Mutating a minibinder against a Bacillota serine hydrolase

The starting design is a 65-residue minibinder that lays two helices and a long C-terminal tail against its target, a serine hydrolase from Bacillota.

Target: MKNQLQLIALVSILMVIGGCSPQLKALNVVPKPEIETVELESLEVVSEIISSNYEPLAESLDAYLLDQSFNGVTLVASGDEIILLKAYGLAQVNEQEEMTVDHQFQIASVSKSFVAVSILQLVEAGKLTLDQTIDKYFPDMPNAELITIHQLLTHTSGLYSGDDLTNYSQVTTVDEIIAPAFKSSNLYYEEPGTYSIYSNLGYDVLGAIIEQVSGQTYADYIEEHVLIPAGMTQSGLNMEGLVLENMATAYNGNISEGDEAKVLHPSFGYSSGGLHSTAMDLYKYDRALHSNLLISQESYDLMTQESSKVGTKSYGYGWYVNAGVEDTVSHPGNLIGWHSMLLRHQEDKVTVILLTNHDENDMFMAYNLARLVLAEVE

Starting binder: MRTVEELIKELREIRRQMFELLAENIMNPENRKRYRELDERLHKAMAELEEVAEDPSEAMPFHVI

Backbone model:
């Protein structure tokens, strides 16, 4: 029974009574289903959506995804209206478990904009500046007096891309994750700010800076200041390696072959690429970010400017900018068997989210989906 | 010159090998050397993909993570 009045009254009573009493510490032991109906409302069962207002367009999007043999979850929206939210294929081959729109995925480098949002929140709070050199936080790091927060965000710090030289099967602490940044052999020998090289290590250093400045673990920081405010109850950074029961299974190559991807320690990627999420949660993130719930419009504009290049593509803070369609921000994520894309067309407010658990689908499909929407709403 | 499809296939294979090295023992100096060699190949293949792709969106980044 879905009784929102009962849910609201119970929560309000607990909040009103809830000084520092021991009964508030035990909220999770309340025996009534009404606490789970609060969780149910915030974790509302998400069903597939085919918009009646955009039915021919939703059918065209679906036809494209079927033609591409997509396996995963797709969300396509124009503003507040979700045009298509649909699951495709299998979450797990051995059990023949069907994909659902509520399945969780590793999102890899889609995580990077969450780091950027966190940094900008701390800048707005006056706790750091973008031109601050990192020697304030890590005086013993090579080039620390030359590397700025801005350079880490834009991949111009000179840290090696993907040169995380730790043993990821044994990674347990942030200090171990960023240890490669303390070795001068893991730098370009060029000056910071002169070259762009995509750097996961640089974004993990940013995660560690967020921890020092905030006094929280990065996982706790993003939960409190990003995920909870956006309503992303199915998302997180699983540093402890807990089993997530609603996670899909990742597959090498085509999922039809049933070749499960090698499982790395779940904290692999940390702040640079360690988040898990759902399609609906990433949509909530997009909505929260665009409405200035998380950062000011000034910070959002700064985050989404063309600030550097990675290869020939413009990059802001945790976003590719105009990388395939003008007036877009986007970021792919790649782990073995996990691929993701979050794309937004700014003026027309188009959102495209792709989450896949196999290697056979290319994330540039998100731009093709965006073009189908833009052709109809323009 | 290689096609977009051939380059994407190579990029997937390089990325797969880089993930395997990360899952093993990257502290091994030979594994670190091989990881750097694969990373160099990845960057070169991505640059070639950007050059041959007529549609810029086909040249999405293949970075590990």
């Amino acid at each position: 029974m879905k009784n929102q009045l009962q849910l609201i009254a119970l929560v309000s009573i607990l909040m009103v009574i809830g000084g520092c009493s021991p009964q508030l510490k035990a909220l999770n032991v309340v025996p009534k289903p009404e606490i789970e109906t609060v969780e149910l409302e915030s974790l509302e069962v998400v069903s597939e959506i085919i918009s009646s207002n955009y039915e021919p367009l939703a059918e065209s999007l679906d036809a494209y995804l079927l033609d591409q043999s997509f396996n995963g979850v797709t969300l396509v929206a124009s503003g507040d209206e979700i045009i298509l939210l649909k699951a495709y294929g299998l979450a797990q081959v051995n059990e023949q478990e069907e994909m659902t729109v509520d399945h969780q995925f590793q999102i890899a480098s889609v995580s990077k904009s969450f780091v950027a949002v966190s940094i900008l929140q701390l800048v707005e709070a006056g706790k750091l500046t973008l031109d601050q050199t990192i020697d304030k936080y890590f005086p013993d790091m090579p080039n620390a007096e030359l590397i700025t927060i801005h350079q880490l965000l834009t991949h111009t710090s000179g840290l090696y891309s993907g040169d995380d030289l730790t043993n990821y099967s044994q990674v347990t602490t942030v200090d171990e994750i960023i240890a490669p940044a303390f070795k001068s052999s893991n730098l370009y020998y060029e000056e910071p700010g002169t070259y762009s090289i995509y750097s996961n290590l640089g974004y993990d250093v940013l995660g560690a800076i967020i921890e020092q400045v905030s006094g929280q673990t990065y996982a706790d920081y993003i939960e409190e200041h990003v995920l909870i405010p956006a309503g992303m109850t199915q998302s997180g950074l699983n540093m402890e390696g807990l089993v997530l029961e609603n996670m899909a299974t990742a597959y090498n190559g085509n999922i039809s072959e049933g070749d499960e991807a090698k499982v790395l320690h779940p904290s692999f990627g940390y702040s640079s690429g360690g988040l898990h999420s759902t399609a609906m949660d990433l949509y909530k993130y997009d909505r929260a970010l665009h409405s200035n719930l998380l950062i000011s419009q000034e910070s959002y504009d700064l985050m989404t400017q063309e600030s550097s290049k990675v290869g020939t593509k413009s990059y802001g803070y945790g976003w590719y900018v105009n990388a395939g369609v003008e007036d877009t921000v986007s970021h792919p994520g790649n782990l073995i068997g996990w691929h993701s894309m979050l794309l937004r067309h700014q003026e027309d407010k188009v959102t495209v989210i792709l989450l896949t658990n196999h290697d056979e689908n290319d994330m540039f499909m998100a731009y093709n989906l965006a073009r189908l929407v833009l052709a109809e709403v323009e | 010159m290689r096609t977009v499809e051939e380059l994407i296939k190579e990029l997937r294979e390089i990325r797969r090998q880089m993930f395997e090295l990360l899952a093993e023992n990257i502290m091994n100096p030979e594994n670190r050397k091989r990881y750097r060699e694969l990373d160099e190949r990845l960057h070169k293949a991505m640059a070639e993909l950007e050059e041959v792709a007529e549609d810029p969106s086909e040249a999405m980044p293949f970075h590990v993570i």

On the binder's first helix, R12 forms salt bridges with target E360 and D362, while F19 and L22 cover a largely hydrophobic patch. The tail runs past target Y367 and Y320 and ends with I65 tucked against target A108, S109, N200 and F268. Structures and rankings alike come from predictions of each complex, not from measurement. The starting design is the current lead until a variant outranks it.

1. The first variant changes R to V at position 12, I to L at 26, R to L at 36 and A to R at 59. Binder R12 holds those salt bridges, I26 rests against target L165 and T166, and R36 and A59 only graze the target. It ranks far worse. The binder cannot be placed reliably, so the lost charge pairing is only a suspected cause.

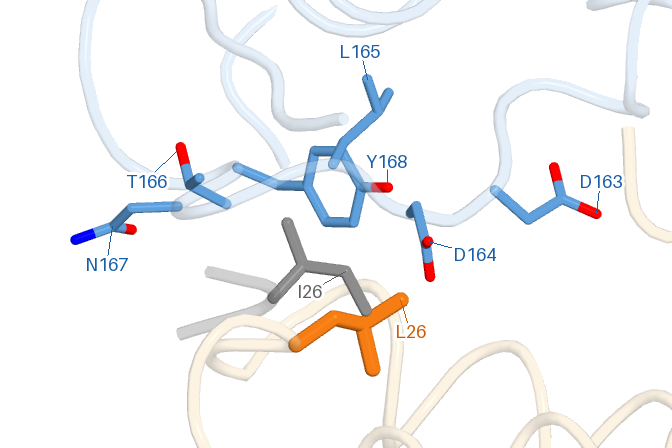
I to L at position 26 near target L165 and T166, with the old side chain gray, the new one orange and target residues blue. Each close-up shows one of several predicted models, with close polar atoms joined by dashes; the text follows the consensus of the predictions, so the two can differ.

2. Next come F to D at position 19, R to H at 36, D to E at 55 and F to L at 62. Binder F19 covers target N334, L335 and I336, D55 pairs with target R371, and the other two make marginal contact. This ranks far worse than the current lead, and its placement is uncertain. A carboxylate on a hydrophobic patch is plausibly costly, though that mutation is not isolated.

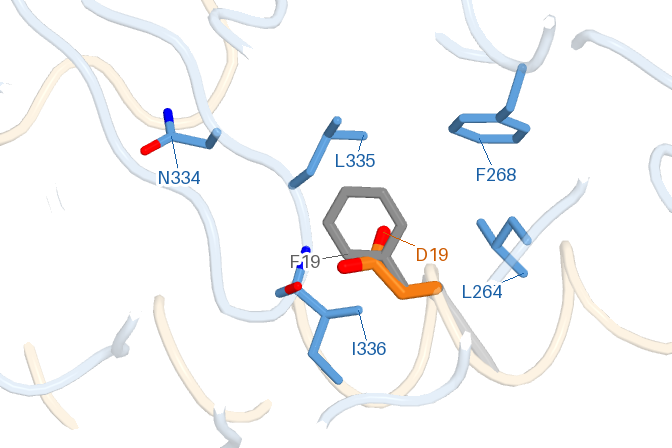
F to D at position 19, overlaid on the earlier pose, with target N334, L335 and I336.

3. This variant has I to T at position 26, Y to T at 35, F to H at 62 and V to H at 64. Binder I26 meets target L165 and T166, the V64 backbone hydrogen-bonds to target N200, and both aromatics just brush the surface. It ranks far worse, with no dependable binding mode. Making four side chains more polar may remove too much hydrophobic surface.

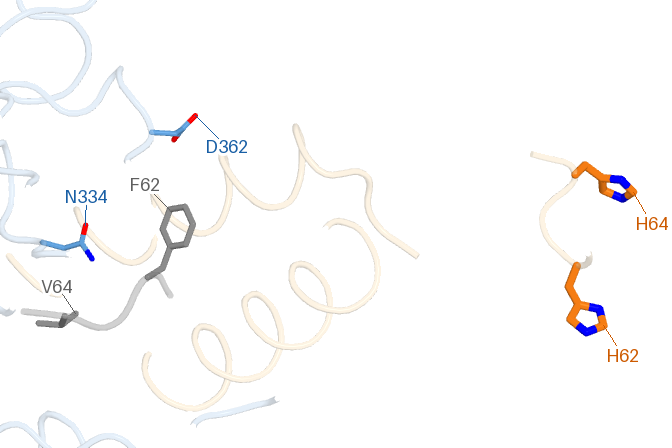
V to H at position 64 and F to H at 62, overlaid on the earlier pose, with target N334 and D362.

4. The mutations are R to M at position 12, E to D at 24, N to T at 25 and I to V at 65. Binder E24 and N25 contribute little contact, whereas R12 holds the acidic pair and I65 fills the pocket by target S109. The variant ranks far worse. Its contacts cannot be trusted, but a lost charge and a smaller terminal residue could weaken two anchors together.

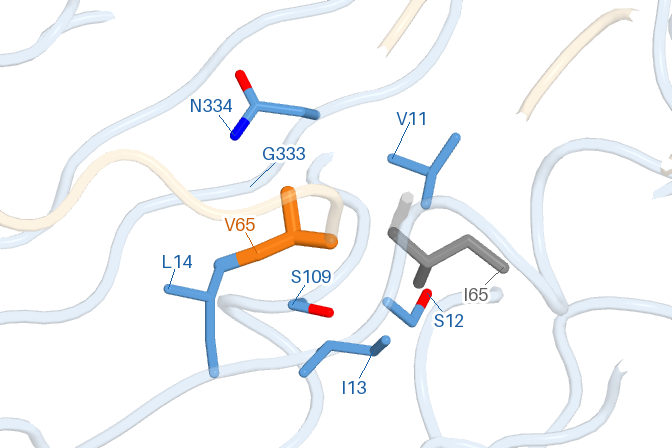
I to V at position 65, with target residues including S109, G333 and N334.

5. Here the changes are R to H at position 12, L to G at 22, S to E at 57 and H to Y at 63. Besides the R12 salt bridges, this involves L22 against target Y168 and F268, S57 hydrogen-bonded to target R371, and H63 against target Y198 and V310. It ranks far worse, and the complex is poorly defined. Glycine may both strip a hydrophobic contact and loosen the helix, but any of the four could contribute.

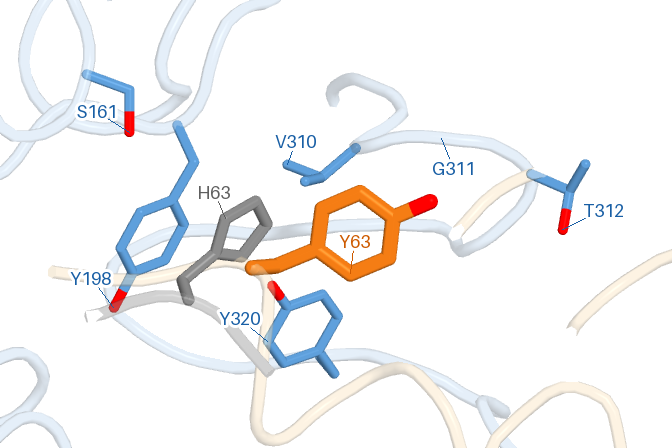
H to Y at position 63, overlaid on the earlier pose, with target Y198, V310 and Y320.

6. This variant combines E to G at position 20, I to V at 26, M to E at 27 and S to A at 57. Binder E20 has no stable partner, loop residues I26 and M27 both meet target T166, and S57 touches target G324, Y367 and R371. It ranks far better and becomes the current lead, carrying all four mutations forward. V26 keeps target L165, A57 keeps Y367, and G20 and E27 make no lasting contact. These sparser contacts do not explain the gain, and no single mutation can take credit.

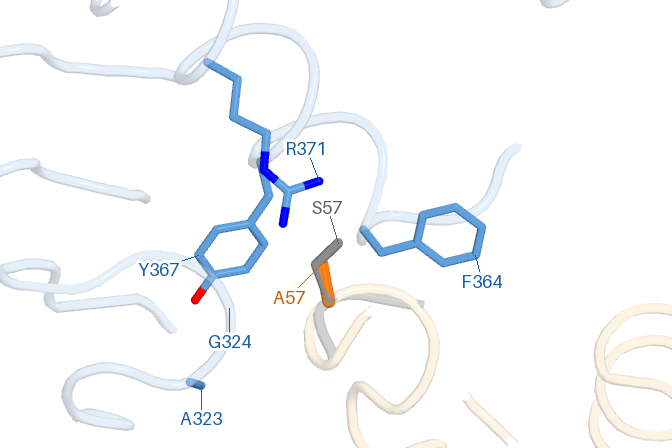
S to A at position 57, with target G324, Y367 and R371.

7. The new lead receives R to N at position 32 and I to H at 65. Binder R32, on the second helix, pairs with target D164 but lies near the like-charged target K183; I65 occupies the terminal pocket. The result ranks far worse. N32 hydrogen-bonds to the target L165 backbone, and H65 bonds to N200 but no longer packs against A108 or L335. Binder R36 also loses its salt bridge to target D163. Lost charge pairs and a polar ring in the pocket are both plausible causes.

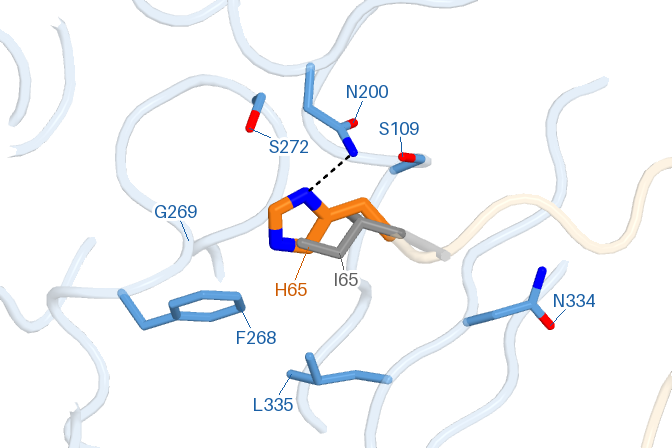
I to H at position 65, with target S109, N200, F268 and L335.

8. Two helical residues change, I to N at position 8 and H to M at 43. Binder I8 leans on target F364, and H43 skims target Y160 and I197. This ranks far worse. M43 remains peripheral, while N8 hardly reaches F364, and the binder loses its M60 contact with that ring and its R12 salt bridge to E360. Poorer hydrophobic cover of F364 is a likely contributor.

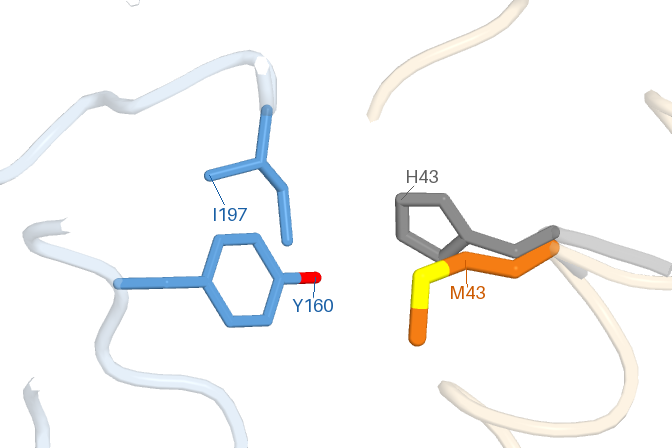
H to M at position 43, with target Y160 and I197.

9. Now R to N at position 32 accompanies V to H at 64. Binder R32 pairs with target D164, and the V64 backbone bonds to target N200. The variant ranks far worse. N32 trades the salt bridge for contacts with target D163 and L165, and H64 loses the backbone bond. Either loss could matter, since neither mutation has appeared alone.

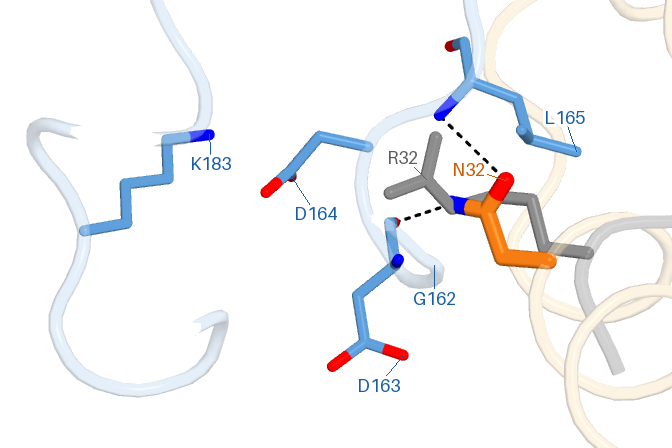
R to N at position 32, with target D163, D164, L165 and K183.

10. This pair is R to H at position 32 and P to W at 61, replacing the partner of target D164 and a tail proline lying against target Y320. It ranks far worse. W61 reaches a broad patch including target M341, F364 and Y367, but H32 forms no salt bridge and binder I8 leaves F364. The bulky ring may rearrange a tail that already fitted.

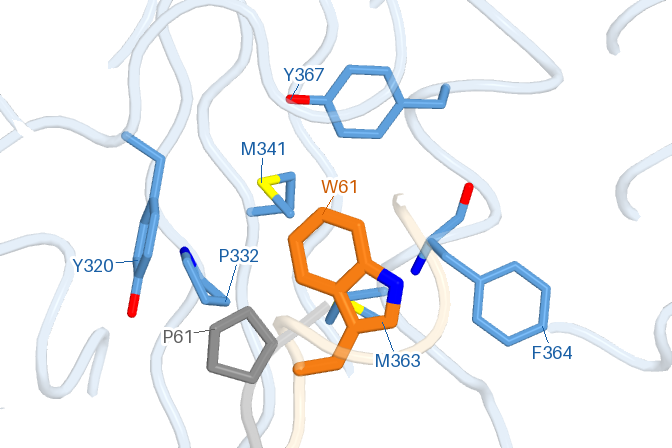
P to W at position 61, with target Y320, M341, F364 and Y367.

11. In the tail, the mutations are E to R at position 58 and I to L at 65. Binder E58 lies against target F364, and I65 sits in the pocket. The variant ranks worse. R58 keeps F364, and L65 retains the backbone bonds while reaching target G273. However, binder I8 loses F364 and R32 loses its bridge to D164, which may account for the drop.

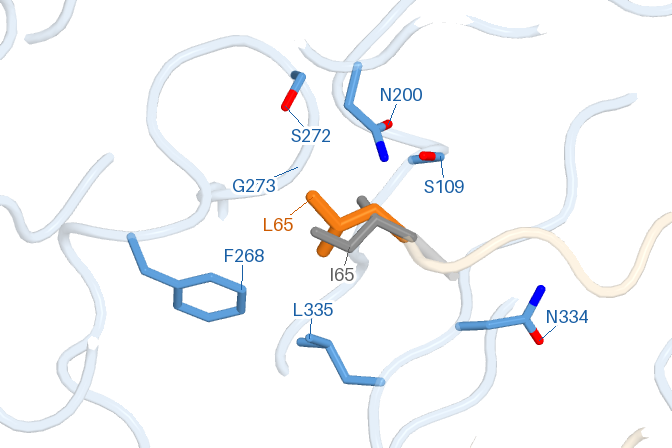
I to L at position 65, with target S109, F268, G273 and L335.

12. The next variant has N to G at position 25, P to G at 29, R to Q at 36 and M to I at 60. The first two lack persistent target contacts; R36 pairs with target D163, and M60 nestles among target P332, F364 and Y367. It ranks worse. Q36 hydrogen-bonds to D164 instead, I60 exchanges F364 for A323, and binder V26 and Y35 leave target L165. The lost salt bridge and added glycine flexibility could both contribute.

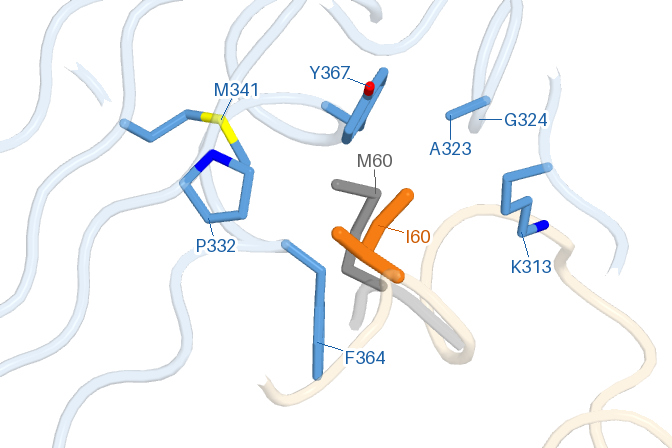
M to I at position 60, with target A323, P332, F364 and Y367.

13. At the tail's tip come V to I at position 64 and I to L at 65. Binder V64 bonds through its backbone to target N200, next to I65 in the pocket. This ranks better, and both mutations pass into the current lead. I64 keeps that bond, L65 reaches target G273, and binder M60 and H63 gain target M341 and V310, respectively, suggesting a better seated tail. Since L65 ranks worse alongside R58, its value cannot be separated from its companions.

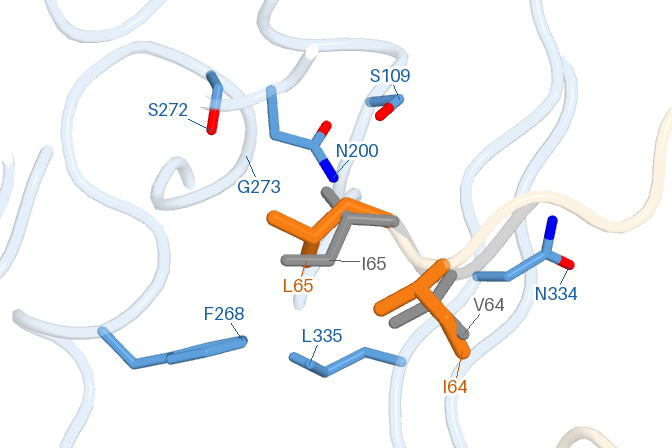
V to I at position 64 and I to L at 65, with target N200, F268, G273 and L335.

14. This variant makes E to D at position 24 and P to E at 56. Binder E24 has no regular partner, and the P56 backbone bonds to target K313. It ranks worse. D24 gains a salt bridge to target K262 and E56 keeps the backbone bond, but binder I8 loses F364 and R32 its bridge to D164. Removing proline may loosen the tail.

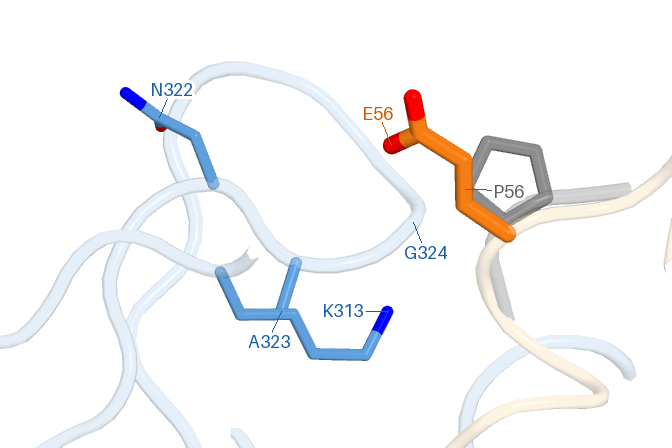
P to E at position 56, with target K313, N322, A323 and G324.

The best design is variant 13, which ranks far better than the start and carries G20, V26, E27, A57, I64 and L65.

Final binder: MRTVEELIKELREIRRQMFGLLAENVENPENRKRYRELDERLHKAMAELEEVAEDPAEAMPFHIL

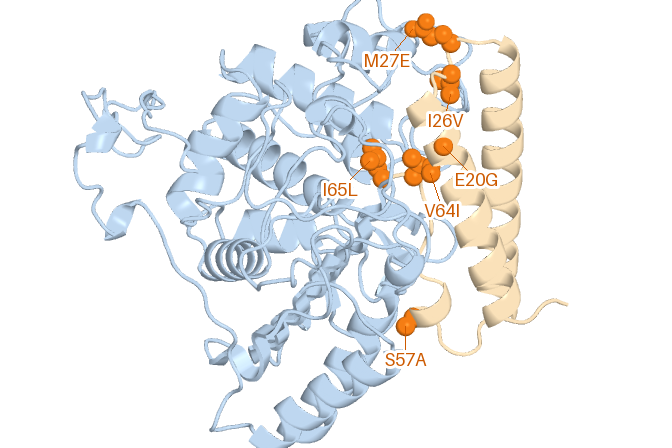
The final complex, with the target pale blue, the binder pale orange and side chains that differ from the start as orange spheres.

The predictions favor a tail ending in aliphatic residues at binder positions 64 and 65, with backbone hydrogen bonds to target S109, N200 and N334. They favor hydrophobic cover from binder I8 and M60 over target F364, from F19 over L335 and I336, and from L22 and V26 around L165. Arginines at binder positions 12, 32 and 36 complement the target's acidic loops, and the best tail has a small residue at 57 and prolines at 56 and 61. Because mutations always come in groups, the cautions are inferences: avoid polar residues at the hydrophobic anchors, histidine at 64 or 65, a bulky ring at 61, and removal of those arginines.